The target is a DUF393 domain-containing protein from Luteolibacter, possibly a single domain of it. Its site is mostly helical, with a hydrophobic surface bordered by basic side chains and a neighbouring stretch of strand.

Target sequence: MKTLRFYIHPECERCRRLSHFHRRFDWQHRIEHTTRTPATGELKPGQVVAQDIESGEYFQGHRAIQALCRTIPLYRIFLPLFWLKPVRDKLDLQLSGCVNGLCEV

The starting design is a three-helix minibinder of 89 residues: SEDYLSFFAIMIDAFAEAIEEFREEVEEAEEEGEEEEEAEEEKAELRHLEAMYARVRAHFRIMAAIMAADEEEEEDEEYERWWEEEEEN

Predicted complex (target, then binder):
């Protein structure tokens, strides 16, 4: 049963490769990966959004990655790292849709 | 190259940087005459963080090795088919 919906931008090849990477460890098939637009609005390339399917709650930025880690058992070892502000800040920066001069929207 | 970096590599690097910054703060406090009890507490926390970093990094390296072996066997066609099947839902 799918429990998390993970939204990525269709033109972000890095995002698709990363989703493919996570699918290899989601052996219980709990994650639905999609390029559809979330209800929170259109994504910029590089941004991701996660949605808890049961509650409908959306997660953006580092919180989306945190939701992914709660969903894949092998990833749960990474959950304590989200308590560190530098980790959250670097994830939010990387997920802003602006990487090395690619911030044109 | 950078296209294969996972968010976890970014997280692990940020963790390492946070640990190094904390280590420098501990060393500066000792040079400035910080009390021994406070210094020992900081060193204990630093050792704890370093142990956690080692475990997390080792776990990530095993995952990355698994993916590298799989990528040597995968073809572009299989990747595109897999992604397309997910979008049908």
């Amino acid at each position: 049963m799918k429990t998390l919906r993970f939204y990525i931008h269709p033109e972000c090849e890095r995002c698709r490769r990363l989703s493919h990477f996570h699918r290899r460890f989601d052996w219980q098939h709990r994650i639905e990966h999609t390029t559809r637009t979330p209800a929170t609005g259109e994504l910029k390339p590089g941004q991701v959004v996660a949605q808890d399917i049961e509650s409908g709650e959306y997660f953006q930025g580092h919180r989306a990655i945190q939701a992914l880690c709660r969903t894949i058992p092998l990833y749960r070892i990474f959950l304590p790292l989200f308590w560190l502000k530098p980790v959250r800040d670097k994830l939010d920066l990387q997920l802003s849709g602006c990487v090395n001069g690619l911030c044109e929207v | 190259s950078e296209d294969y970096l996972s968010f976890f590599a970014i997280m692990i690097d940020a963790f390492a940087e946070a640990i190094e910054e904390f280590r420098e703060e501990v060393e500066e406090a000792e040079e400035e005459g910080e009390e021994e009890e406070e210094a020992e507490e900081e060193k204990a926390e630093l050792r704890h963080l370093e142990a956690m970093y080692a475990r997390v990094r080792a776990h990530f390296r095993i995952m990355a090795a698994i993916m590298a072996a799989d990528e040597e066997e995968e073809e572009d066609e299989e990747y595109e088919r897999w992604w397309e099947e997910e979008e049908e839902n």

Every structure and binding outcome here is computed, not measured. Each variant is made from the current lead, the best design so far, and mutations always refer to the binder.

E86T replaces a helix 3 glutamate that forms a salt bridge with target R23. The model predicts essentially unaltered binding, and the starting design stays. Threonine rests against target H33 and T34, which may offset the lost charge pair.

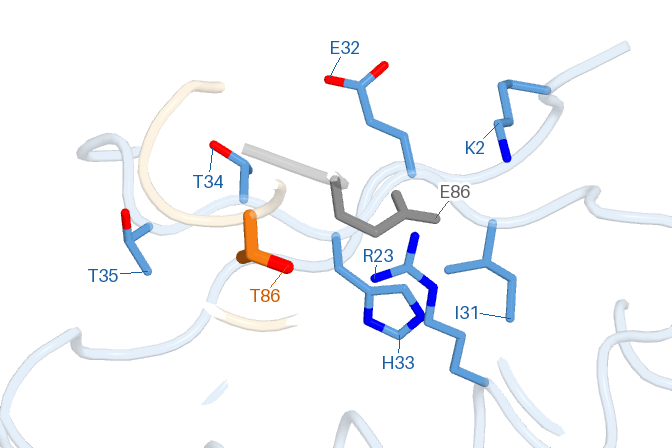
E86T near target R23, H33 and T34, with the old side chain gray, the new one orange and target residues blue. Only one of the repeated predictions is pictured each time, with dashes for its possible hydrogen bonds; only those that persist from model to model count as bonds in the text.

Y4D, in helix 1, removes a tyrosine that hydrogen-bonds to target R17. Against the current lead, the predicted advantage goes to the variant, and Y4D is kept. Aspartate lies against target F21. Further off, binder Y79 gains a hydrogen bond to target E13 and binder E87 pairs with target R16, so the benefit may be partly indirect.

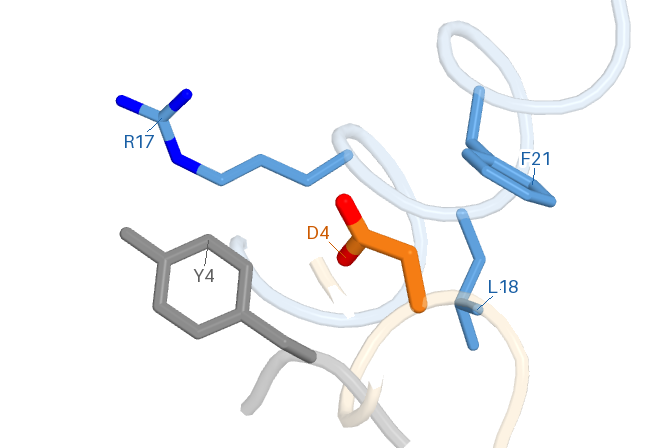
Y4D with target R17, L18 and F21.

W83Y changes a helix 3 tryptophan that touches target I8, R16, S19, H33 and T35 and hydrogen-bonds to the R16 backbone. The variant shows a loss of predicted affinity and is dropped. Tyrosine finds no lasting contact, and binder Y79 loses its hold on target E13. This patch probably needs the broad indole ring and its NH donor.

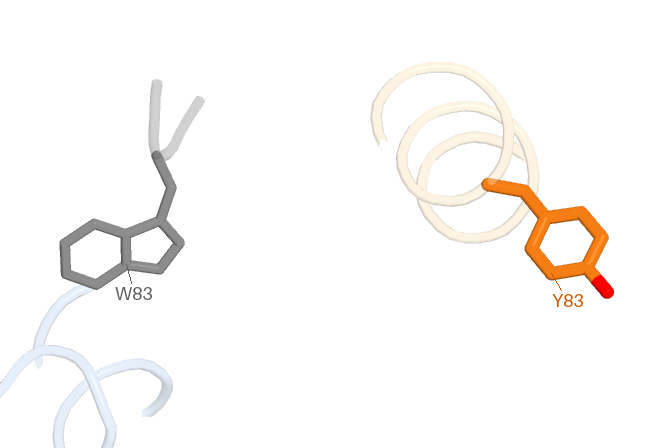
W83Y, with the old binder laid onto the new pose.

R55W replaces a helix 2 arginine that only grazes target I77. Modelled binding is impaired, so arginine stays. Tryptophan does settle against I77, and the contacts do not explain the setback.

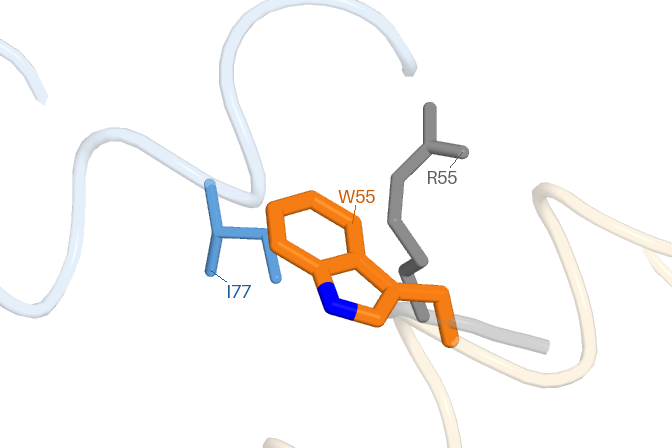
R55W beside target I77.

F8L, M52T, Y79L and E87I come together. On the target, binder F8 touches C69, Y75 and F78; binder M52 touches P80; binder Y79 spans E13, R16, R17 and H20; and binder E87 bonds to R16 and T35. The prediction favors the current lead. Leucine 8 no longer reaches target C69, leucine 79 retains only target H20, and the other new side chains make little or no contact. Thinner packing is a likely cause, though no single mutation can be blamed.

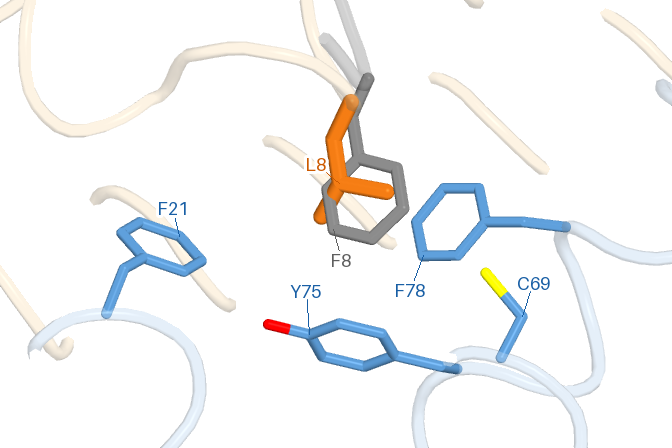
F8L with target F21, C69, Y75 and F78.

E86V removes a glutamate that, in the current lead, hydrogen-bonds to the backbone of target H33. Computed affinity shows no real change, and the variant is set aside. Like threonine, valine meets target H33 and T34, suggesting that modest packing can stand in for the polar contact.

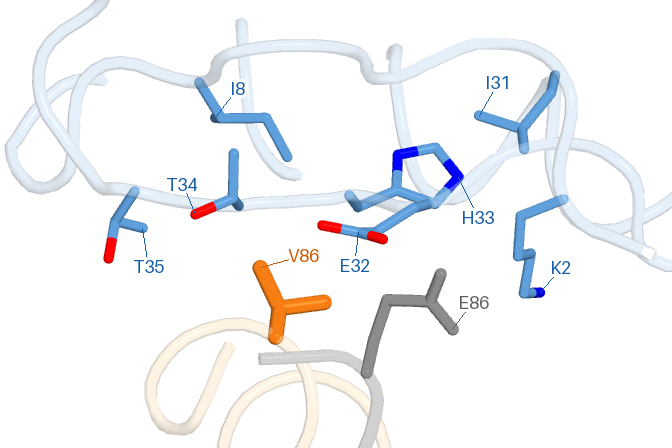
E86V near target H33, T34 and T35.

F7L, I12R, A14I and E86R are combined. Binder F7 touches target I65, binder I12 brushes target F78 and L81, binder A14 sits against target V87 and K90, and binder E86 bonds to target H33. The model predicts severely impaired binding, and all are discarded. The complex cannot be placed reliably, so new contacts are unknown. A charge beside the hydrophobic surface or crowding at position 14 could contribute.

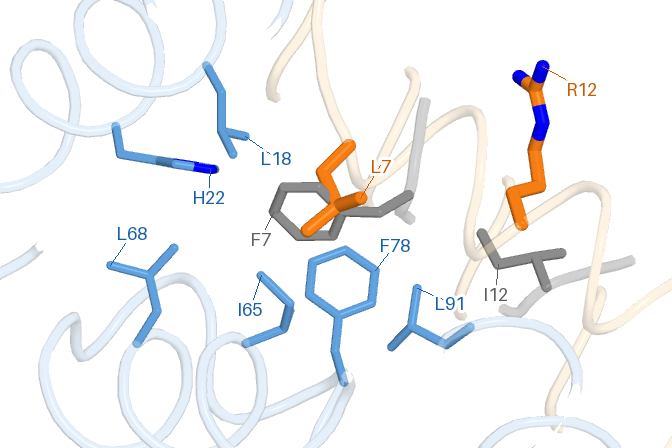
F7L and I12R with target L18, I65, F78 and L91.

F60Q changes a helix 2 phenylalanine that leans on target F78. The current lead holds the predicted advantage. Glutamine still touches F78, but a polar amide is presumably a poorer partner for that ring.

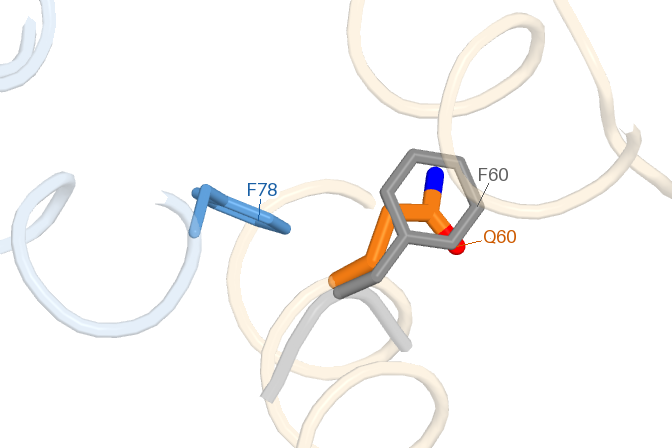
F60Q beside target F78.

I10N replaces a helix 1 isoleucine lying along target K90 and Q94. Expected affinity is about the same, and isoleucine stays. Asparagine keeps the K90 contact and hydrogen-bonds to Q94, while binder E17 loses its salt bridge to K90. This polar rim seems to accept either kind of side chain.

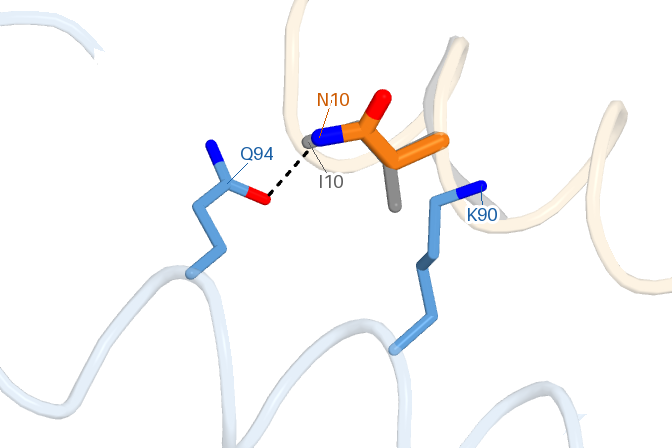
I10N with target K90 and Q94.

H59F replaces a helix 2 histidine that hydrogen-bonds to the backbone of target L74 and touches L74, I77 and F78. Modelled binding improves, and the variant becomes the current lead. Phenylalanine keeps those neighbours and adds target F25 and Y75. In such nonpolar surroundings, wider aromatic packing probably outweighs the lost hydrogen bond.

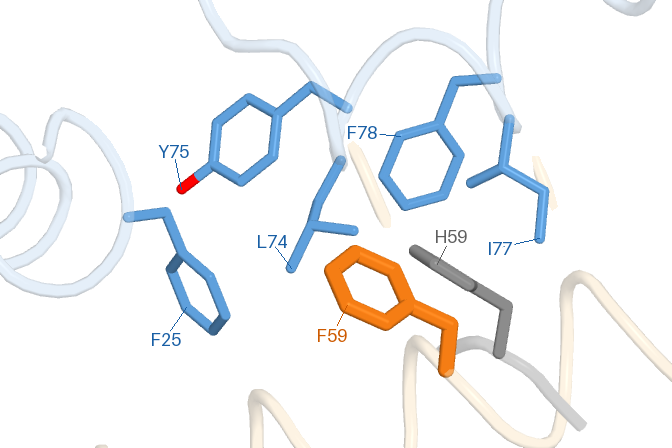
H59F among target F25, L74, Y75, I77 and F78.

D3R, S6R, F15L and E87S are made together. Binder D3 and S6 only skim target R14, binder F15 touches target L81 and L84, and binder E87 bonds to target R16 and T35. The predicted advantage goes to the variant, and all four are carried forward. Arginine 6 reaches target G46 and V105, hydrogen-bonding to the G46 backbone, while arginine 3 just brushes V105. Leucine 15 retains target L81, and serine 87 has no stable partner. The new loop contact is a plausible source of the gain, but no variant isolates it.

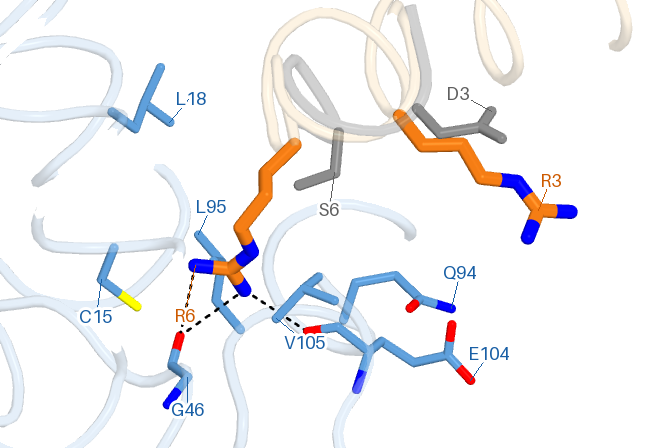
S6R and D3R with target G46, E104 and V105.

A14G removes the helix 1 methyl group that meets target V87 and K90. Predicted affinity is effectively unchanged, and alanine stays. Glycine makes only faint contact, but binder E17 now lies against target P86 and K90, perhaps compensating.

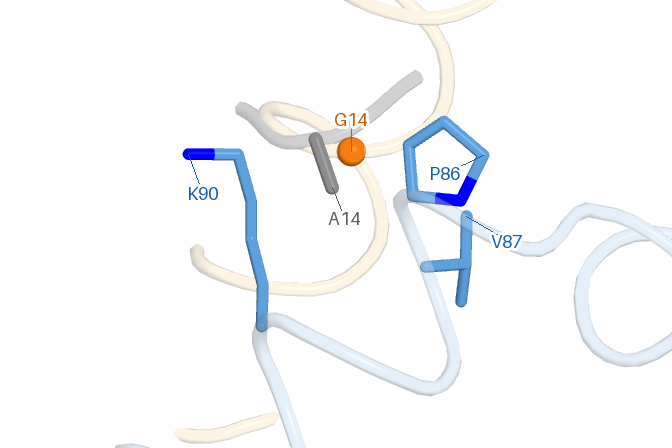
A14G near target P86, V87 and K90.

F7L, M11F, M67Y and Y79Q span all three helices. On the target, binder F7 now touches L18, H22, I65 and L68; binder M11 touches F78, F82, V87 and L91; binder M67 touches L18 and F21; and binder Y79 covers E13, R16, R17 and H20. Computed binding is greatly impaired, and the set is dropped. Leucine 7 keeps only target I65, phenylalanine 11 trades target L91 for L81, tyrosine 67 keeps only target F21, and glutamine 79 disengages. Losing the rings at 7 and 79 may matter, though the effects cannot be separated.

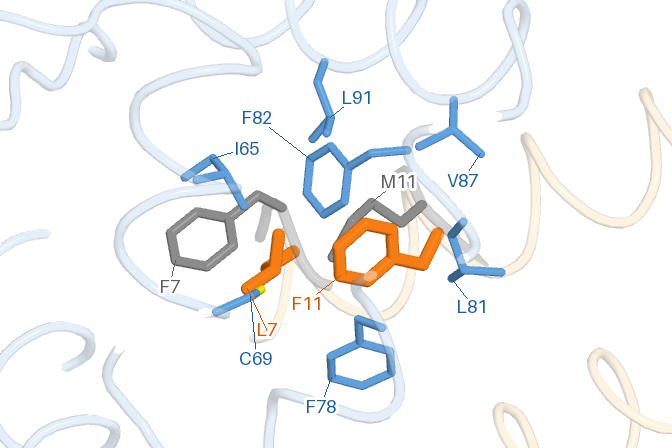
M11F and F7L with target I65, F78, L81, F82, V87 and L91.

E17D shortens the helix 1 acid paired with target K90. The prediction is a tie, so glutamate stays. Aspartate forms the same salt bridge, probably because the flexible lysine accommodates either length.

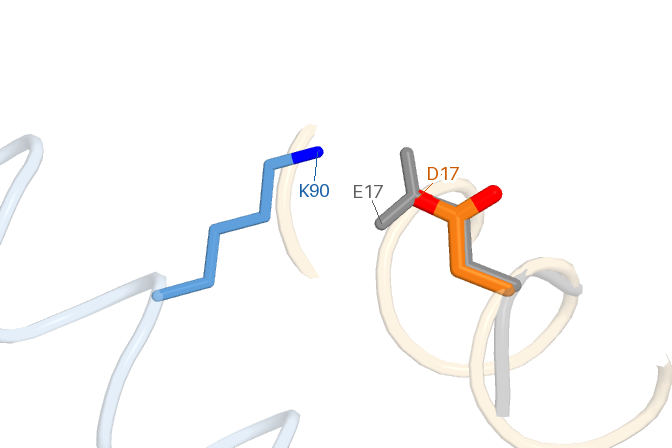
E17D beside target K90.

E45F changes a helix 2 glutamate with no persistent target contact. The variant shows no appreciable change in predicted affinity and is not kept. Phenylalanine also finds no partner, as expected for a position outside the interface.

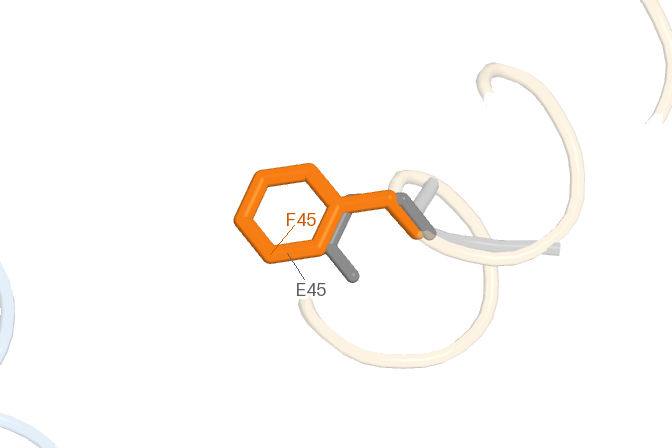
E45F on the binder.

R3F, F8W, Y79A and E80N are combined. Binder R3 grazes target V105, binder F8 touches target H22, Y75 and F78, binder Y79 covers target E13, R16, R17 and H20, and binder E80 pairs with target R16. The model predicts much weaker binding, and the current lead stands. Phenylalanine 3 meets target R14 and tryptophan 8 adds target L68, but alanine 79 and asparagine 80 hardly reach the target. A loosened helix 3 is one plausible cause, and extra bulk at position 8 is another.

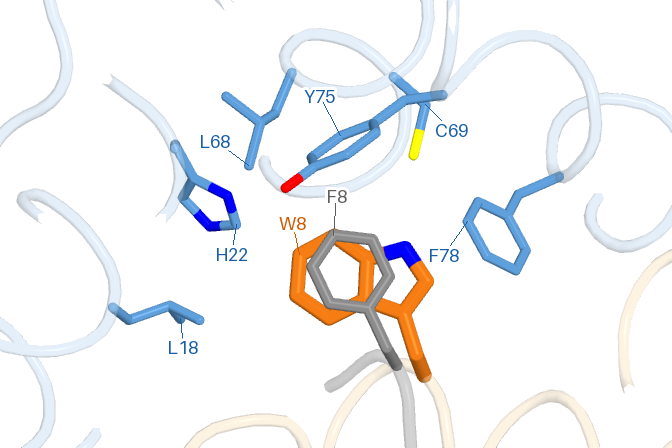
F8W among target H22, L68, Y75 and F78.

The best design carries D3R, Y4D, S6R, F15L, H59F and E87S. It is predicted to bind far better than the starting design, with a confidently modelled interface.

Final sequence: SERDLRFFAIMIDALAEAIEEFREEVEEAEEEGEEEEEAEEEKAELRHLEAMYARVRAFFRIMAAIMAADEEEEEDEEYERWWEEESEN

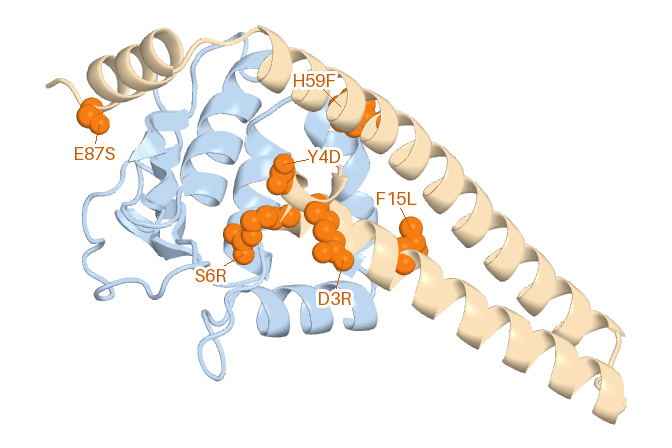
The final complex, with the target pale blue, the binder pale orange and side chains that differ from the start as orange spheres.

The predictions favor a broad nonpolar face on binder helices 1 and 2, where F7, F8, M11, V56, F59 and M63 cover the target surface around Y75, F78 and L81. Phenylalanine is preferred over histidine at 59 and over glutamine at 60. On helix 3, they favor tryptophan at 83, against target R16 and H33, and probably tyrosine at 79: every variant replacing it fares worse, though always alongside other mutations. At the edge, aspartate is preferred over tyrosine at 4, and arginine at 6 belongs to a favorable set.

Binder positions 10, 17, 45 and 86 tolerate the single mutations tried, and 14 accepts alanine or glycine. The predictions argue against shrinking the interface aromatics or making them polar, and against tryptophan at 55, where added contact comes with poorer modelled binding.